Scientist: The target is an immunity protein 35 domain-containing protein from Burkholderiaceae, possibly just one domain of it. Its site is mostly loops, with hydrophobic side chains supplied by helical and strand segments too.

The target sequence is: MVYSQDRQIGGSMDITRDQALQLVREYLDQMDSTESTGGYAVVEGKTIEKQYGWVFVFNSKKYLETGNIIFSLGGNGPIIVERENGRLHQLGSALSLQDSVRQFEEANGFDCQ

The starting minibinder, of 63 residues, is: MPTRKEVRRAIRKALRKQARKKGVDPDRAEEFAEPLVDFHMNPKSPLESVEKTVKMFIRKMAR

This is the structural model for those sequences.
Amino acid sequence: MVYSQDRQIGGSMDITRDQALQLVREYLDQMDSTESTGGYAVVEGKTIEKQYGWVFVFNSKKYLETGNIIFSLGGNGPIIVERENGRLHQLGSALSLQDSVRQFEEANGFDCQ
Amino acid sequence: MPTRKEVRRAIRKALRKQARKKGVDPDRAEEFAEPLVDFHMNPKSPLESVEKTVKMFIRKMAR
Repeated sequence: MVYSQDRQIGGSMDITRDQALQLVREYLDQMDSTESTGGYAVVEGKTIEKQYGWVFVFNSKKYLETGNIIFSLGGNGPIIVERENGRLHQLGSALSLQDSVRQFEEANGFDCQ
Repeated sequence: MPTRKEVRRAIRKALRKQARKKGVDPDRAEEFAEPLVDFHMNPKSPLESVEKTVKMFIRKMAR
């Protein structure tokens, strides 16, 4: 009933946080896993919301379940999902979370908006 | 996320443990700790756990 009255140009095309999270989970599920990882999971308590989308952090399920660093991942830079189009960007892991995200934002023109 | 210092400690311990398991001198294996930390934490490195990174390295040393 109110569907057409609530429509906004930009807002009606944006994905939700839950949809973005599902995209990341599907991306992670496509990766091969080993006994050492038991698969991969988003660390939901560390998700950062931005005007343009979300920054997700992930690690191996075994590390998250046990706390044992031998199961922790290398090469697991954060994943950004843009809200407008669902485009997924896996960033590098050499920088801190905040520095990696800032570098992405500067390169893609998000830092002013 | 674990710090580089925490990863280094885990790699050193894992190198010694896996070396003993495979009949490799643990002291010799541990000499590679810093290069292996660099490899594991390189942004171009494969997505992999500390445990598997060390196991694969020791397997090559044991050949």

Colleague: All structures and outcomes here are computed, not measured, with each effect inferred from how a model rates the predicted interfaces. Each candidate is compared with the best design so far, the reference.

Scientist: In the binder's third helix, Glu51 rests against target Ile70, and their backbones share a hydrogen bond. What does Glu51 to Leu do?

Colleague: Predicted affinity decreases sharply. The binder can no longer be placed reliably on the target, so there are no trustworthy contacts to explain why. The start remains the reference.

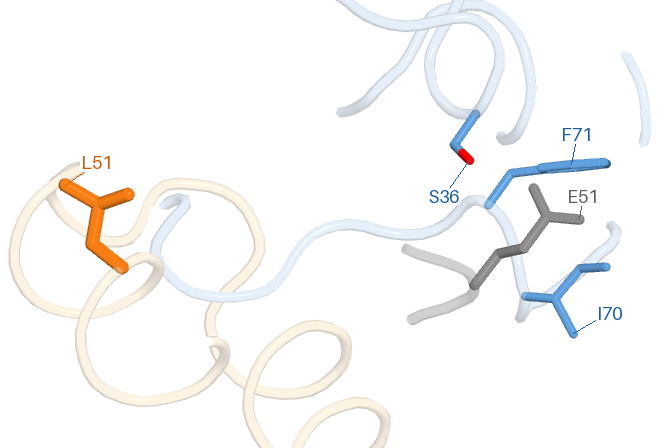
Glu51 to Leu, overlaid on the earlier pose, with the old side chain gray, the new one orange, and target Ser36, Ile70 and Phe71 blue. Only one of the repeated predictions is pictured each time, with dashes for its possible hydrogen bonds; some don't hold up in repeat predictions, and the text doesn't count them.

Scientist: Next door, binder Lys52 only grazes target Thr34 and Ser36. What about Lys52 to Tyr?

Colleague: Predicted affinity is about the same. The ring just brushes Ser36, apparently finding little to hold. Contacts appear elsewhere, with target Leu73, Gly75 and Ser93, but bring no clear benefit.

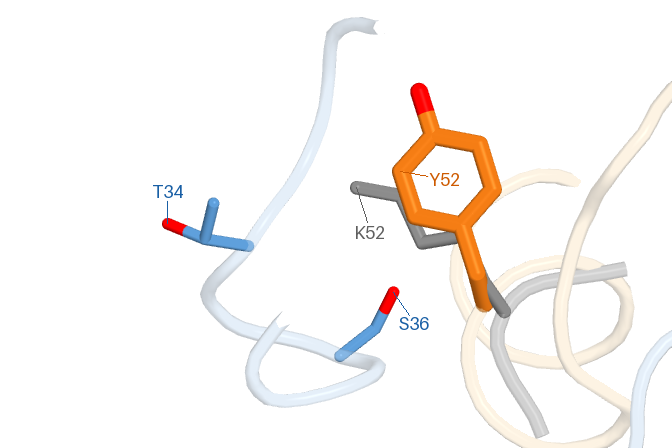
Lys52 to Tyr, with target Thr34 and Ser36.

Scientist: Glu48, in the binder loop before that helix, hydrogen-bonds to target Gly74, backbone to backbone. How does Glu48 to Met fare?

Colleague: Predicted affinity increases, and this candidate becomes the reference. Methionine makes the same backbone bond, so the contacts don't explain the gain. Removing a negative charge may make the loop easier to settle against the target.

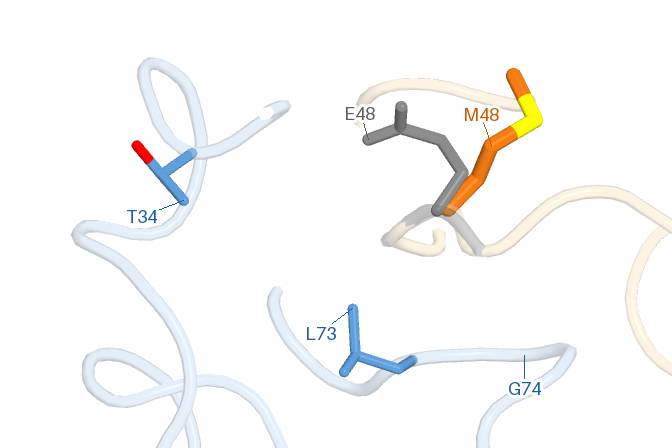
Glu48 to Met, with target Thr34, Leu73 and Gly74.

Scientist: Arg12, in the binder's first helix, has no lasting contact with the target. What happens with Arg12 to Lys?

Colleague: There is no real change in predicted affinity. Lysine keeps the positive charge and likewise stays off the target. Binder Glu51 gains a hydrogen bond to target Ser36, but the edit isn't kept.

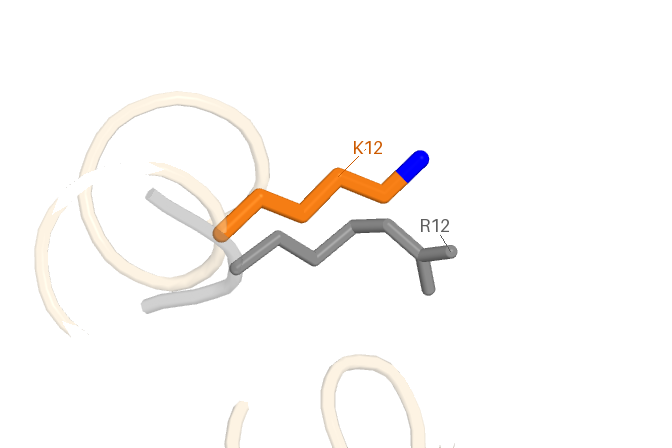
Arg12 to Lys, with no target residue near enough to draw.

Scientist: In this reference, binder Lys52 has no steady partner on the target. And Lys52 to Thr?

Colleague: Predicted affinity holds level. Threonine touches target Glu35 and hydrogen-bonds to it, but that bond may only repay the cost of displacing water. Lysine stays.

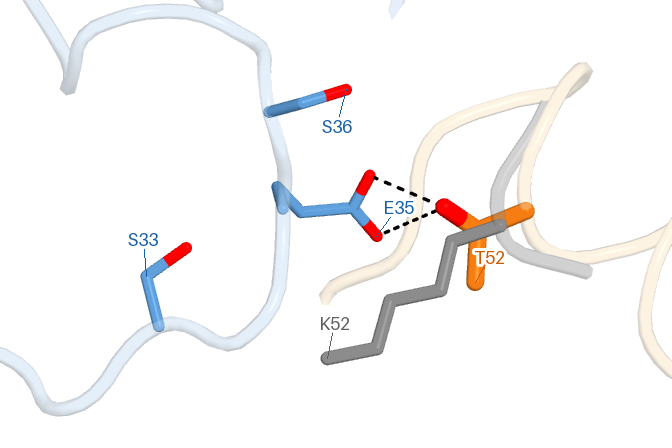
Lys52 to Thr, with target Ser33, Glu35 and Ser36.

Scientist: Val50, in the binder's third helix, leans on target Ile70 and forms backbone hydrogen bonds with Ile70 and Ser72. What follows from Val50 to Ser?

Colleague: A decrease in predicted affinity. Serine retains those contacts, but others shift. Binder His40 loses target Gly74 and meets Leu73, binder Pro2 loses target Tyr63, and binder Ala10 and Ala14 now touch Ile70. Valine's branched, nonpolar side chain probably seats the binder against that isoleucine better than a small hydroxyl group can.

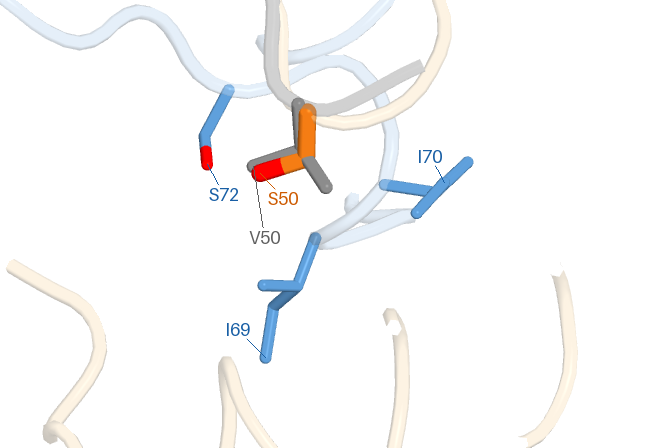
Val50 to Ser, with target Ile69, Ile70 and Ser72.

Scientist: Binder Ser49, in the loop, lies against target Phe71. How does Ser49 to Asn compare?

Colleague: Predicted affinity decreases steeply. Asparagine still touches Phe71, and binder Pro43 even picks up target Gly92, so no lost contact accounts for it. The larger amide may fit poorly in a space suited to serine.

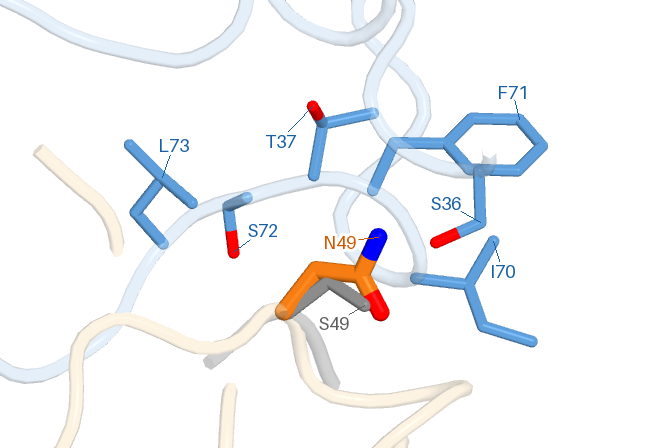
Ser49 to Asn, with target Ser36, Thr37 and Ile70 through Leu73.

Scientist: Binder Lys52 still lacks a steady contact. What does Lys52 to Asp give?

Colleague: A large increase in predicted affinity, making this the reference, with Met48 carried along. Aspartate sits against target Thr34 and hydrogen-bonds to it. Binder Ser49 and Glu51 both gain hydrogen bonds to target Ser36, and Glu51 also rests against it. A short carboxylate accepts hydrogen bonds well, which plausibly suits this hydroxyl-rich target loop and helps its neighbours engage.

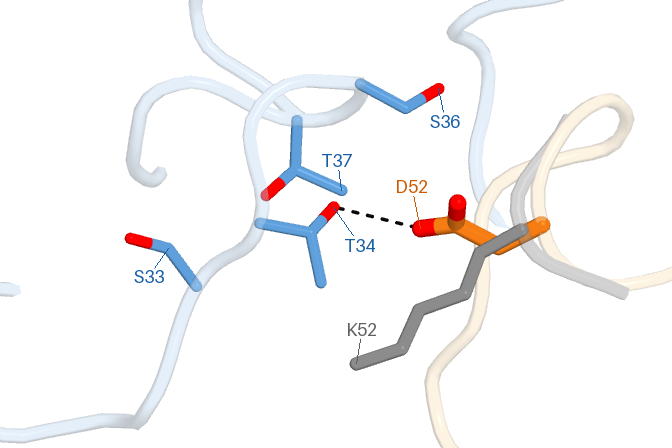
Lys52 to Asp, with target Ser33, Thr34, Ser36 and Thr37.

Scientist: With binder Asp52 bonded to target Thr34, what is the effect of Asp52 to His?

Colleague: Predicted affinity decreases greatly, so aspartate stays. Histidine only skims target Thr34 and Ser36, and binder Glu51 loses its bond to Ser36. Like lysine, tyrosine and threonine, it seems unable to support the network that aspartate does.

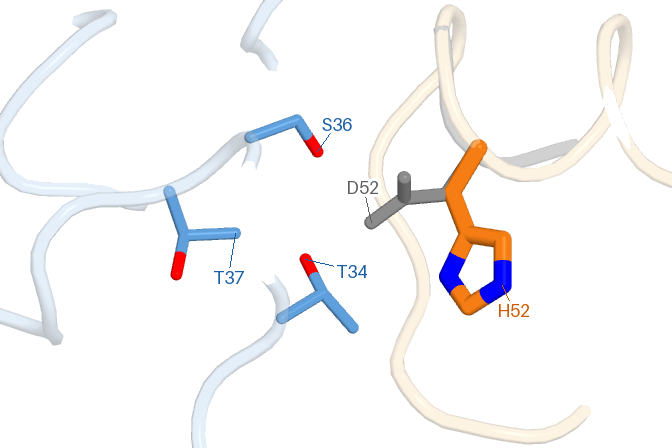
Asp52 to His, with target Thr34, Ser36 and Thr37.

Scientist: Arg63 ends the binder chain and makes no stable target contact. What about Arg63 to Gln?

Colleague: That leaves predicted affinity essentially unchanged. Glutamine finds no partner either, so the charge on this side chain probably matters little to the interface.

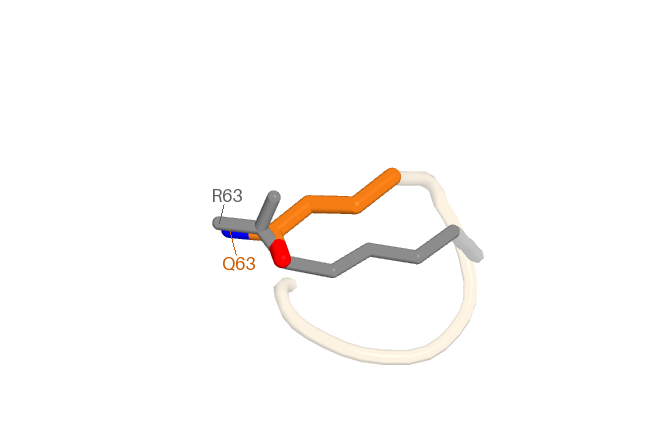
Arg63 to Gln, with no target residue within drawing range.

Scientist: Binder Asn42, in the loop after the second helix, lightly brushes target Gly75. How does Asn42 to Gly turn out?

Colleague: Predicted affinity increases, and Gly42 joins Met48 and Asp52 in the reference. Glycine makes only a glancing contact with target Ser93, which hardly explains the result. Its wider range of backbone angles may let the loop turn with less strain.

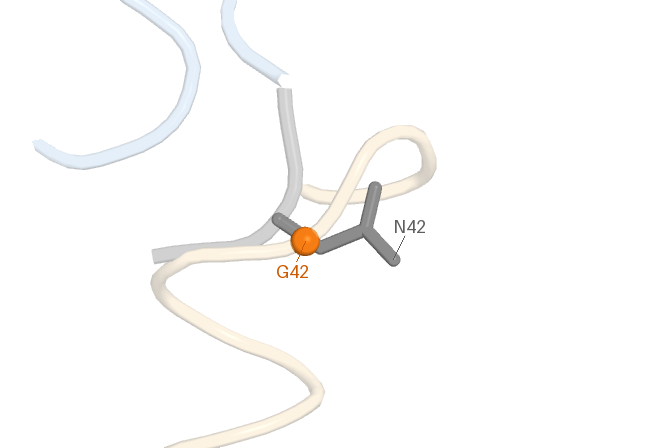
Asn42 to Gly, with no target residue close enough to show.

Scientist: Binder Glu51 now touches target Ser36 and Ile70, with a hydrogen bond to the first and a backbone bond to the second. What does Glu51 to Arg do?

Colleague: Predicted affinity stays about where it is. Arginine keeps the packing and backbone bond, though it brings a like charge near target Lys62. Binder positions 49 and 51 lose their hydrogen bonds to Ser36 while Asp52 gains one, which may compensate. The reference keeps glutamate.

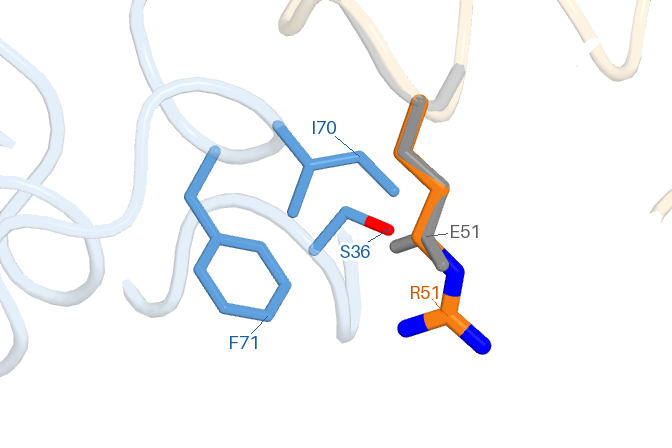
Glu51 to Arg, with target Ser36, Ile70 and Phe71.

Scientist: Val7, in the binder's first helix, just reaches target Ile69. And Val7 to Ile?

Colleague: No appreciable shift in predicted affinity. Isoleucine grazes target Ile69 and Ser72, while binder Pro2 loses its contact with Ser72. The extra carbon seems to add no useful packing.

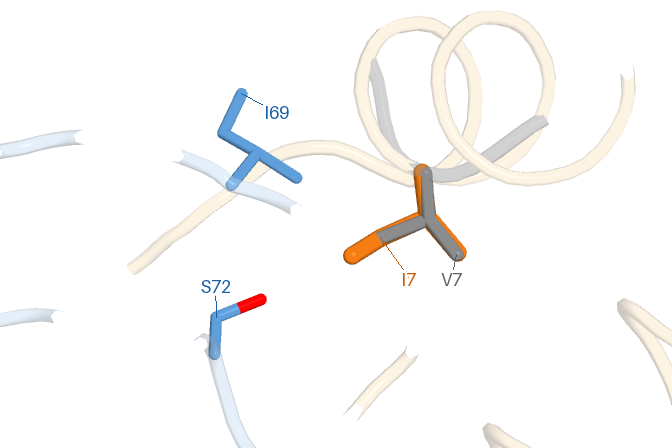
Val7 to Ile, with target Ile69 and Ser72.

Scientist: Back at binder Glu51, with its bonds to target Ser36 and Ile70, what comes of Glu51 to Phe?

Colleague: Predicted affinity is much the same. The ring lies against both residues and the backbone bond survives, while binder Asp52 takes over the hydrogen bond to Ser36. Glutamate therefore looks dispensable here. Leucine's large decrease comes in a design lacking Gly42, Met48 and Asp52, so the difference could reflect either the background or the side chain.

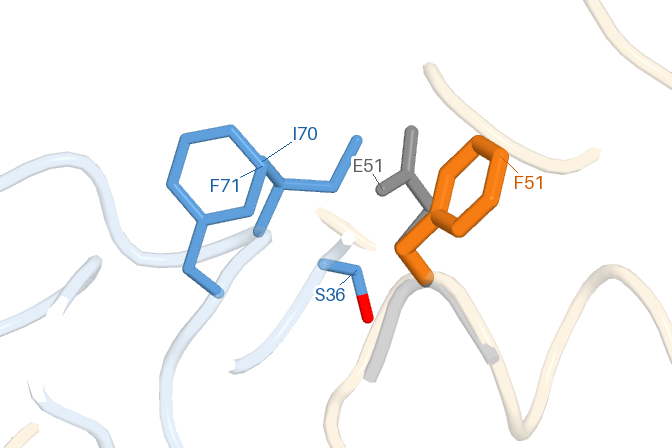
Glu51 to Phe, with target Ser36, Ile70 and Phe71.

Scientist: Binder Met48 holds target Gly74 through its backbone. How does Met48 to Lys fare?

Colleague: The candidate roughly matches the reference in predicted affinity, and methionine stays. The backbone bond persists. Since lysine serves about as well, the earlier gain probably owes more to removing glutamate than to methionine's hydrophobicity.

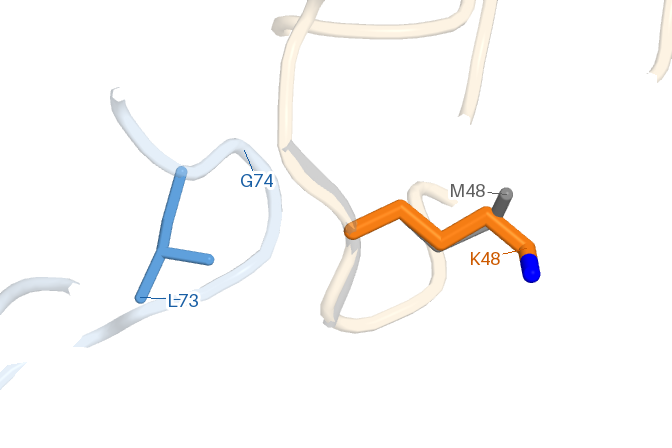
Met48 to Lys, with target Leu73 and Gly74.

Scientist: His40, in the binder's second helix, rests on target Gly74 and hydrogen-bonds to its backbone. What about His40 to Gln?

Colleague: Predicted affinity hardly moves, and the edit isn't adopted. Glutamine loses the bond and only skims target Ser72, Leu73 and Gly74, while binder Pro2 slips off Ser72. That suggests histidine's bond contributes little by itself.

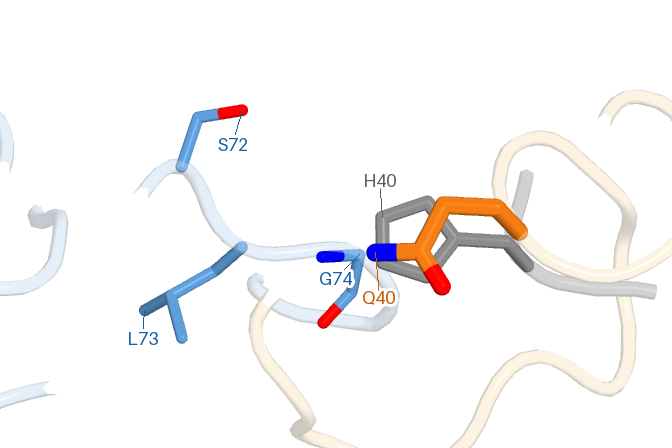
His40 to Gln, with target Ser72, Leu73 and Gly74.

Scientist: Which design is best overall?

Colleague: The one combining Glu48 to Met, Lys52 to Asp and Asn42 to Gly. Its predicted affinity is far above the start's, and its interface is modelled with confidence.

Its sequence is: MPTRKEVRRAIRKALRKQARKKGVDPDRAEEFAEPLVDFHMGPKSPLMSVEDTVKMFIRKMAR

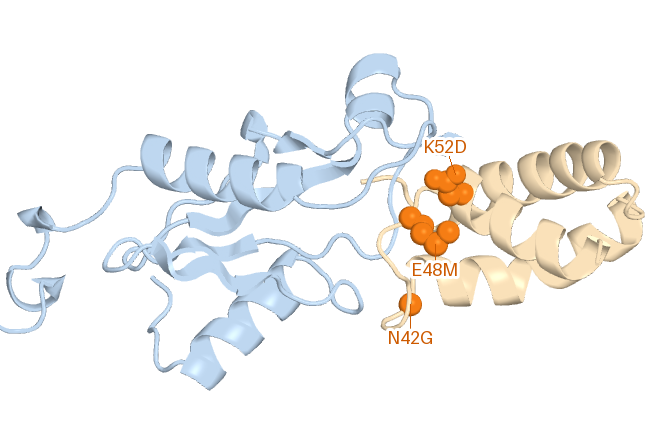
The final complex, with the target pale blue, the binder pale orange and side chains that differ from the start as orange spheres.

Scientist: So what does this target want from a binder?

Colleague: The predictions favor an interface built around binder residues 47 to 52. Leu47 nestles among target Met31, Tyr40, Phe58, Leu73 and Asn76, while the backbones of positions 48, 50 and 51 bond to target Gly74, Ser72 and Ile70. Binder Pro2, Glu6 and Ala10 cover target Ile69, although no edit tests those three or Leu47.

For side chains, the predictions favor a small serine at 49, a nonpolar valine at 50, aspartate at 52 facing the target's Thr34 loop, and glycine at 42. Position 48 accepts methionine or lysine, and in the final background position 51 accepts glutamate, arginine or phenylalanine.

They argue against glutamate at 48, asparagine at 49, serine at 50, giving up aspartate at 52 and, at least in the starting background, leucine at 51.